Biochemist: The target is a DUF4369 domain-containing protein from Flavobacterium: MKALKLQIILFLTILSFSVNAQQHLKLNFKRIDLTYYQTNGNQPKINVTVYAQINEYGIVTVHLNGNNGLKFYRYQLSNELTSQINSLMIGKKSLEKQLVKTKMDAGKHYAGTYNFIAFDNQELCFVEPYMSNAFNVIFNQLEDVILKQSEKAEIDNPKFEIREIEKRVLIEHKKSTYLPKIVQSPSIK

The starting design is a 64-residue minibinder: GLTLLQQMQAKRLIFKTLKDLFDKGKYKNSKDAYEKVKKEVEKKFPDRYLKYMAEFMKREYGIS

Backbone model:
Amino acid sequence: MKALKLQIILFLTILSFSVNAQQHLKLNFKRIDLTYYQTNGNQPKINVTVYAQINEYGIVTVHLNGNNGLKFYRYQLSNELTSQINSLMIGKKSLEKQLVKTKMDAGKHYAGTYNFIAFDNQELCFVEPYMSNAFNVIFNQLEDVILKQSEKAEIDNPKFEIREIEKRVLIEHKKSTYLPKIVQSPSIK
Amino acid sequence: GLTLLQQMQAKRLIFKTLKDLFDKGKYKNSKDAYEKVKKEVEKKFPDRYLKYMAEFMKREYGIS
Repeated sequence: MKALKLQIILFLTILSFSVNAQQHLKLNFKRIDLTYYQTNGNQPKINVTVYAQINEYGIVTVHLNGNNGLKFYRYQLSNELTSQINSLMIGKKSLEKQLVKTKMDAGKHYAGTYNFIAFDNQELCFVEPYMSNAFNVIFNQLEDVILKQSEKAEIDNPKFEIREIEKRVLIEHKKSTYLPKIVQSPSIK
Repeated sequence: GLTLLQQMQAKRLIFKTLKDLFDKGKYKNSKDAYEKVKKEVEKKFPDRYLKYMAEFMKREYGIS
């Protein structure tokens, strides 16, 4: 009788410990910034369509300037995605290691749509064809979170300084000689 | 049409397929590349995605 009650208490105590051990993992970075932006080829201005800020606790805050107006969201990264981000970005110059060569004609860019990512002190302007598969798998999962547009996750304006984000992105964009140039539609034989 | 998320999910398949075709040289011309991408999209997505695919490929990669 007493032994069974002690076994139940021990079991419930172990279950509580296991549940507590499944708390949110931290990112190895204090902040991750993600920006979807557009330029034109003749007089480059940065037009930010999506900005997402992710803190070390995996809280994702989104500024979305879409066709249906300005919307704002807050999400929580899963522990699985947090772990994958941490594993991908080990060591120095981790973003530069994700650049790859491709025979895809991504050296031509017809829409002028680009991406910006920053992990604390590292930053990169990129297009998906120039990034590794391992990076793109994780980037696409981040996209799924950022672009969910869940009504239940909608928040009031977080008051991000979008003009400062545009300036930061423009500086990095101008340094990025590897990015594809915006071109007219090609001649197709 | 498609939601923004649906567009991005289709984009990932289109991009992955095109990159593989170009990197391995497994296409004869733009029309052949288009048809190979179309087959992959048809396997994974409903037919309503084909309009988005056509617009995306023309807009982003100049393929039609």

How does it sit?

Structural biologist: All structures and binding effects here are predictions, and no binder has been made or tested. Binder helix 1 supplies most of the interface. Its Leu4 and Met8 rest on target Leu147, and its Arg12 forms salt bridges with target Glu143 and Asp144. Further along, binder Phe15 and Lys19 meet target Pro129, while binder Leu18, Phe22 and Asp23 gather around target Met104. Helix 3 adds Arg59 against target Ala111 and Tyr61 against Met104.

Biochemist: The first trial mutates the binder's end residue, Ser64→Asn. The serine has no stable target contact.

Structural biologist: Predicted affinity is higher, making this the current lead. Asn64 has no stable contact either, so the contacts don't explain the gain.

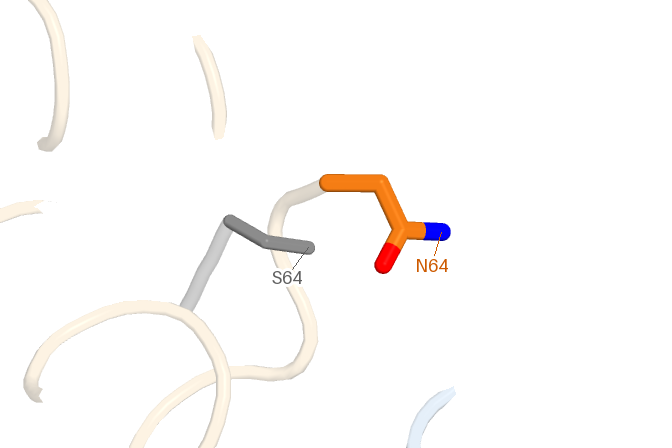
Ser64→Asn, old binder overlaid on the new pose, with no target residue near enough to draw; close-ups show old side chains gray, new ones orange and target residues blue. In every panel, a dashed line is a polar contact in that particular model; the text follows the consensus of the predictions, so the two can differ.

Biochemist: What about Leu18→Val with Asp23→Leu? Leu18 touches target Met104, and Asp23 hydrogen-bonds to target Thr102 and the Lys103 backbone.

Structural biologist: Computed binding goes down sharply, and no reliable pose emerges. Leucine cannot form those side-chain hydrogen bonds and valine has less reach, so either could be responsible.

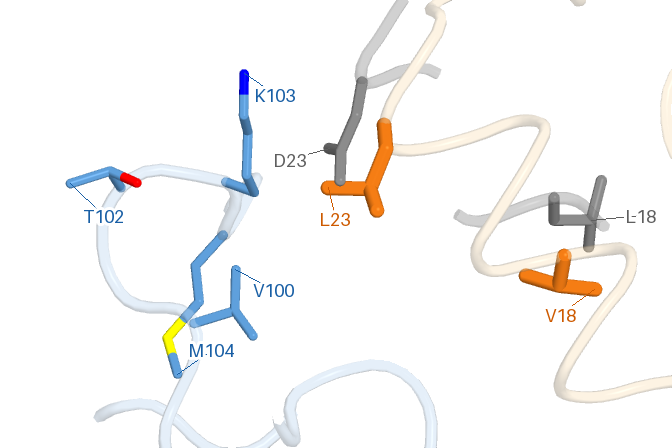
Asp23→Leu and Leu18→Val near target Thr102, Lys103 and Met104.

Biochemist: Next come Leu4→Phe and Lys19→Glu. Leu4 rests on target Leu147, while Lys19 hydrogen-bonds to the backbone of target Pro129 and Met131.

Structural biologist: The pair scores far below the current lead, with its placement uncertain. Glutamate cannot donate hydrogen bonds as lysine does, though the bulkier Phe4 might also interfere.

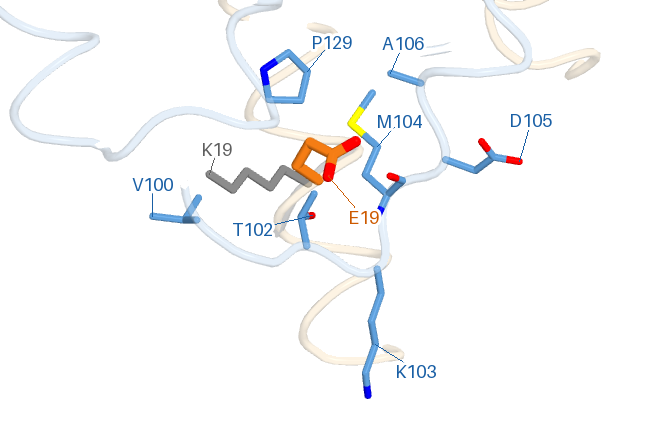
Lys19→Glu, overlaid on the earlier pose, near target Met104 and Pro129.

Biochemist: And Met8→Ile with Phe15→Glu? Met8 contacts target Leu147, and Phe15 lies against target Glu128 and Pro129.

Structural biologist: Computed binding goes up, and both mutations join the current lead. Ile8 touches target Tyr36 as well as Leu147, perhaps improving hydrophobic packing. Glu15 keeps the Pro129 contact but sits near the like charge of Glu128. This trial cannot divide the credit.

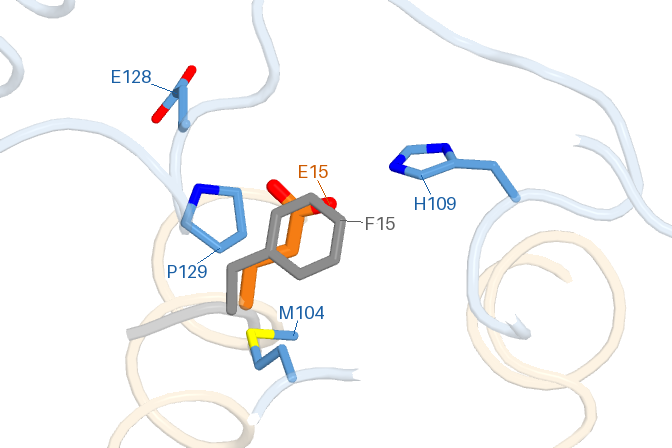
Phe15→Glu beside target Glu128 and Pro129.

Biochemist: Now Gln9→Phe and Tyr61→Phe. Gln9 grazes target Asp144, and Tyr61 leans on target Met104 and Lys108.

Structural biologist: Predicted affinity is much lower, and the model cannot place the binder confidently. Both mutations remove polar groups, but which matters is unclear.

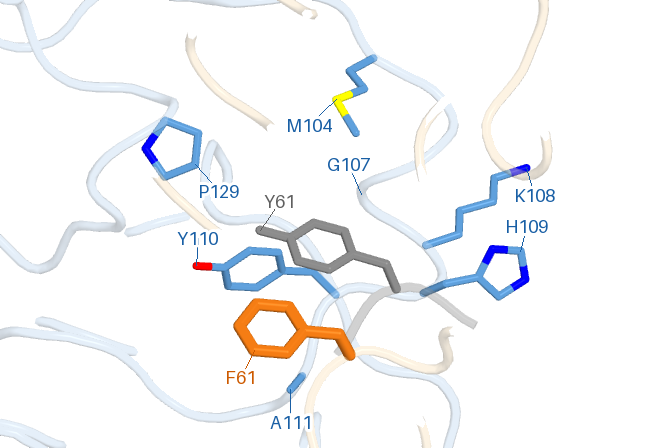
Tyr61→Phe near target Met104, Lys108 and Tyr110.

Biochemist: What does Arg12→Met do? The arginine hydrogen-bonds to target Asn140, including its backbone, and pairs with Glu143 and Asp144.

Structural biologist: It scores far below the current lead and yields no dependable pose. Methionine is long but neutral, so this acidic patch probably needs the charge and hydrogen-bond donors.

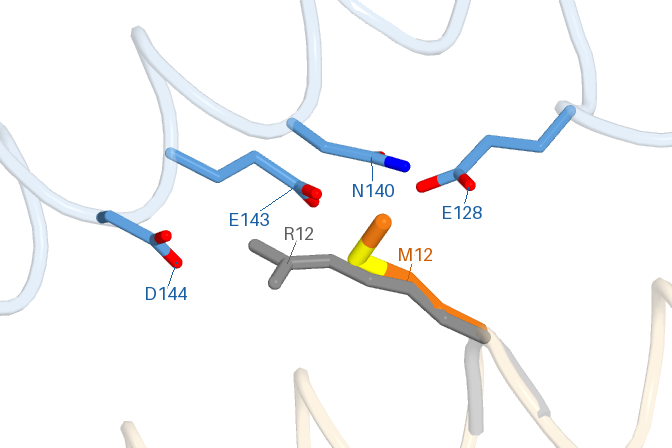
Arg12→Met, overlaid on the earlier pose, by target Asn140, Glu143 and Asp144.

Biochemist: In helix 3, Glu60→Asp shortens a residue that hydrogen-bonds to target Thr113.

Structural biologist: Predicted affinity is higher, so Asp60 is carried forward. It sits against target Gly112 and hydrogen-bonds to the Thr113 backbone. Binder Phe22 and Ile63 now reach target Ile188, although Leu5 leaves target Asp144. The shorter side chain may let this region settle closer.

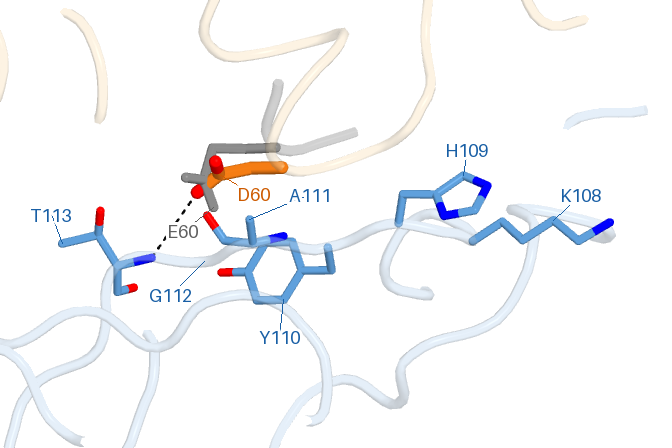
Glu60→Asp beside target Gly112 and Thr113.

Biochemist: How about Lys19→Tyr with Asn29→Leu? Lys19 now rests on target Pro129, and Asn29, in a loop, has no lasting target contact.

Structural biologist: Computed binding goes down steeply, with no trustworthy pose. Losing the flexible, positive lysine is a plausible cause, but Leu29 could also disturb the binder's loop.

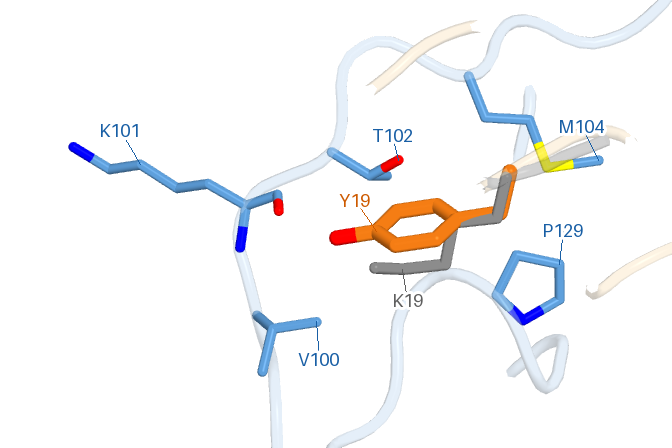
Lys19→Tyr, overlaid on the earlier pose, near target Met104 and Pro129.

Biochemist: Glu15→Asp trims another acid, this one touching target Pro129.

Structural biologist: That scores below the current lead. Asp15 still touches Pro129 but lies close to negative Glu128. Binder Leu18 loses target Met104, and both Ile188 contacts disappear. Glutamate's extra length may give its charge more room.

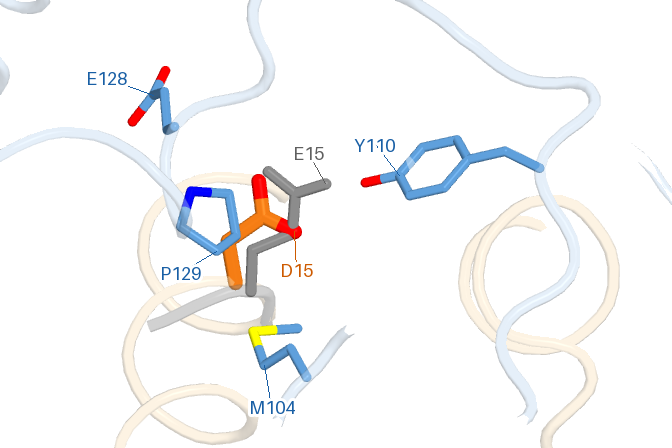
Glu15→Asp near target Glu128 and Pro129.

Biochemist: What about Lys19→Glu alone, again at the contact with target Pro129?

Structural biologist: Predicted affinity is far lower, and the pose is unresolved. This mutation is thus enough without Phe4. A negative charge probably suits neither the target's backbone carbonyls nor nearby Glu128.

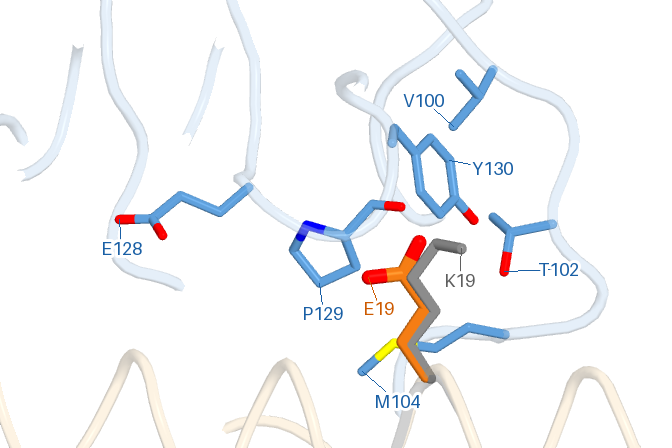
Lys19→Glu, overlaid on the earlier pose, by target Glu128, Pro129 and Tyr130.

Biochemist: Then Arg59→Leu, where the arginine only brushes the target loop from His109 to Thr113.

Structural biologist: Computed binding is about unchanged, and the current lead keeps Arg59. Leu59 skims target His109 and Ala111. Elsewhere, binder Leu4 gains target Tyr36 and Lys19 hydrogen-bonds to the Pro129 backbone, while the Ile188 contacts go. Position 59 seems peripheral.

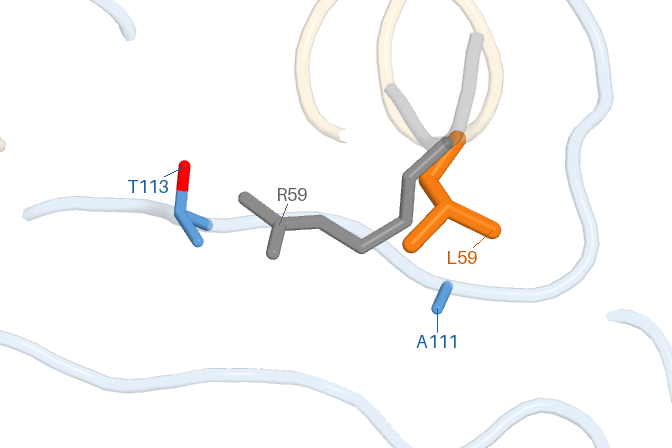
Arg59→Leu near target Ala111 and Thr113.

Biochemist: Arg12→Tyr puts a polar ring where the arginine meets target Asn140, Glu143 and Asp144.

Structural biologist: Computed binding goes down heavily, leaving no convincing pose. A hydroxyl can donate a hydrogen bond, but apparently cannot replace the salt bridges.

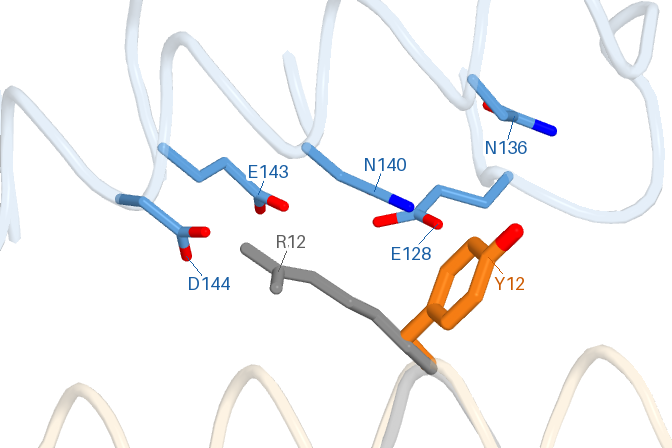
Arg12→Tyr, overlaid on the earlier pose, by target Asn140, Glu143 and Asp144.

Biochemist: And Arg12→Met at that same acidic patch, now with Asp60 in the binder?

Structural biologist: Again predicted affinity is much lower and the placement unreliable. The helix 3 gain does not appear to compensate.

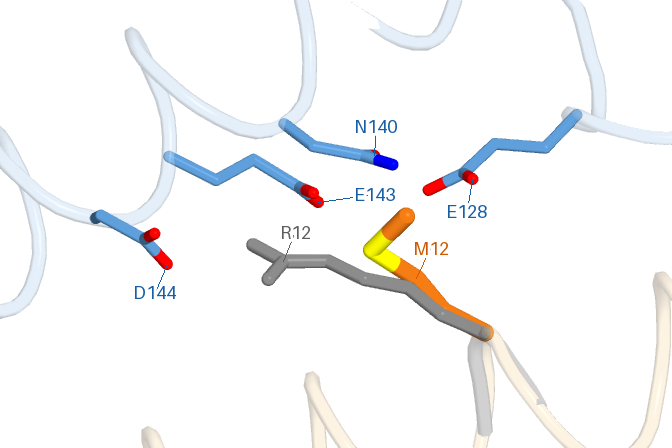
Arg12→Met, overlaid on the earlier pose, facing target Glu143 and Asp144.

Biochemist: What happens with Asp23→Tyr? The aspartate hydrogen-bonds to target Thr102 and the Lys103 backbone.

Structural biologist: The variant scores far below the current lead. Tyr23 finds no stable contact, the binder shifts, and the Leu18 contact with target Met104 goes, along with both to Ile188. A small hydrogen-bond acceptor likely helps pin this target loop.

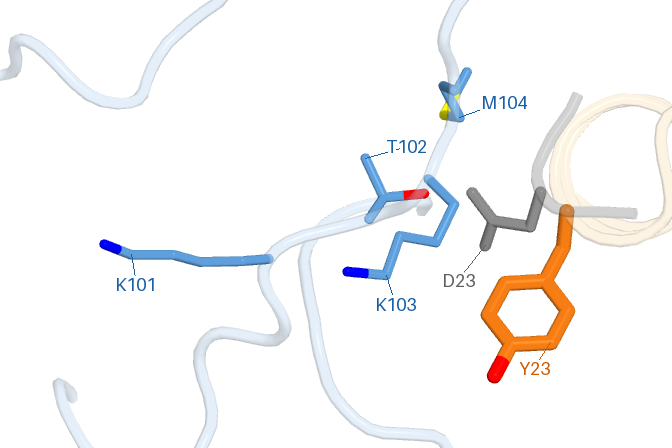
Asp23→Tyr near target Thr102, Lys103 and Met104.

Biochemist: Next door is Phe22→Ile. The ring touches target Met104 and Ile188.

Structural biologist: Predicted affinity is lower by a wide margin. Ile22 holds neither partner, the pose moves, and binder Asp60 loses its hydrogen bond to the target Thr113 backbone. Hydrophobicity without the ring's reach seems insufficient.

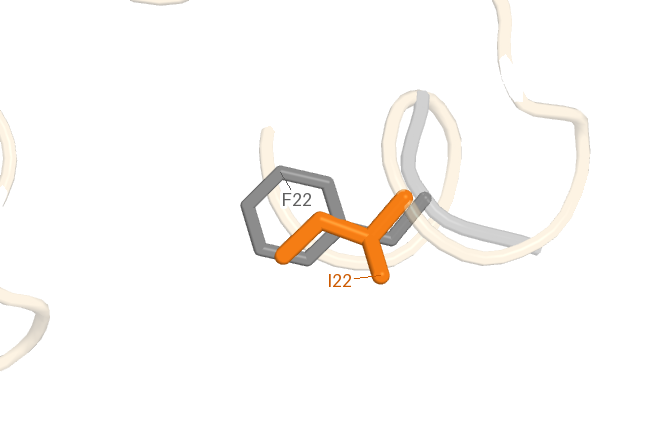
Phe22→Ile, old binder overlaid on the new pose, with no target residue near enough to draw.

Biochemist: Glu15→Phe restores the starting residue where glutamate contacts target Pro129.

Structural biologist: Computed binding goes down substantially. Phe15 touches target Met104, Tyr110 and Pro129, but the binder shifts, losing the Ile188 contacts and Asp60's backbone hydrogen bond. Local packing may come at the expense of overall fit. In this background, Glu15 itself is favored.

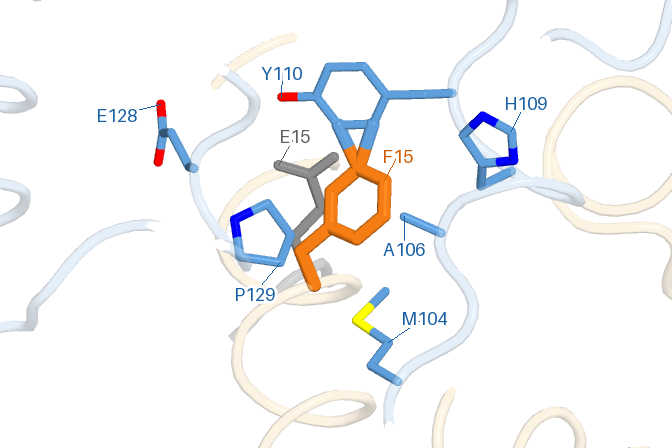
Glu15→Phe among target Met104, Tyr110 and Pro129.

Biochemist: And Phe22→Arg, replacing the ring against target Met104 and Ile188 with a long, charged chain?

Structural biologist: It scores below the current lead. Arg22 keeps Met104 and hydrogen-bonds to the target Pro129 backbone, but misses Ile188. The pose changes, and binder Arg12 loses its hydrogen bonds to target Asn140. Length may recover part of what the ring provides.

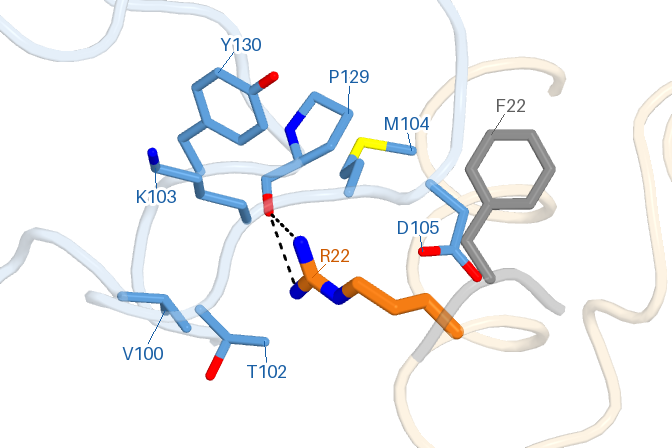
Phe22→Arg near target Met104 and Pro129.

Biochemist: What about Arg12→Ala, leaving only a methyl facing the arginine's target partners Asn140, Glu143 and Asp144?

Structural biologist: Predicted affinity is far lower, with no settled pose. Alanine is unlikely to clash, which points to the missing arginine interactions as the cause.

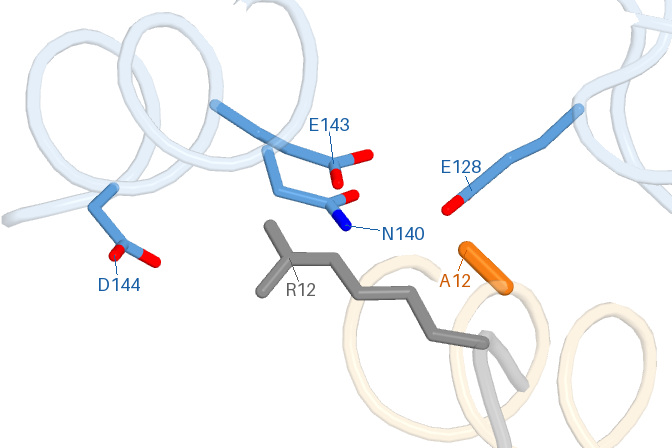
Arg12→Ala, overlaid on the earlier pose, by target Asn140, Glu143 and Asp144.

Biochemist: Which design comes out best overall?

Structural biologist: The one carrying Met8→Ile, Phe15→Glu, Glu60→Asp and Ser64→Asn. It scores far above the start, with a confidently predicted interface. Its sequence is: GLTLLQQIQAKRLIEKTLKDLFDKGKYKNSKDAYEKVKKEVEKKFPDRYLKYMAEFMKRDYGIN

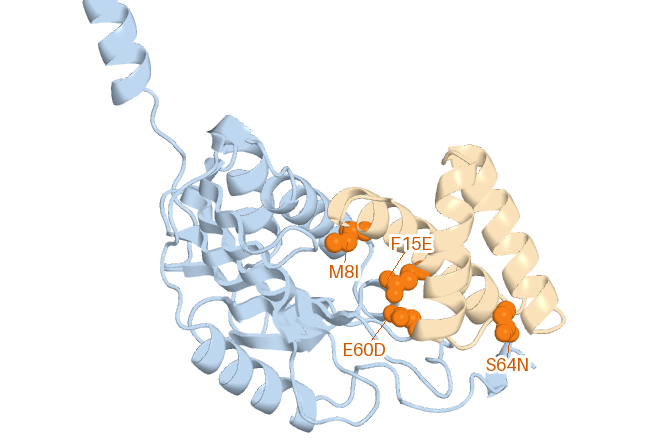
The final complex, target pale blue and binder pale orange, with side chains that differ from the start as orange spheres.

Biochemist: So what does this target want from a binder?

Structural biologist: The predictions favor arginine at binder position 12 against target Glu143 and Asp144, phenylalanine at 22 spanning target Met104 and Ile188, and aspartate at 23 bonding to target Thr102 and Lys103. Beside target Pro129, they favor lysine at 19, and glutamate over aspartate or phenylalanine at 15. At 60, the short aspartate suits the target Thr113 backbone.

Binder Leu4, Leu5 and Ile8 cover target Leu147, and Leu18 and Tyr61 cover Met104, though no trial isolates their contributions. Position 59 tolerates leucine, and Asn64 is favored for unclear reasons. The predictions argue against neutral residues at 12, an acid at 19, isoleucine or arginine at 22 and a bulky ring at 23, and against gaining local contacts that displace the rest of the interface.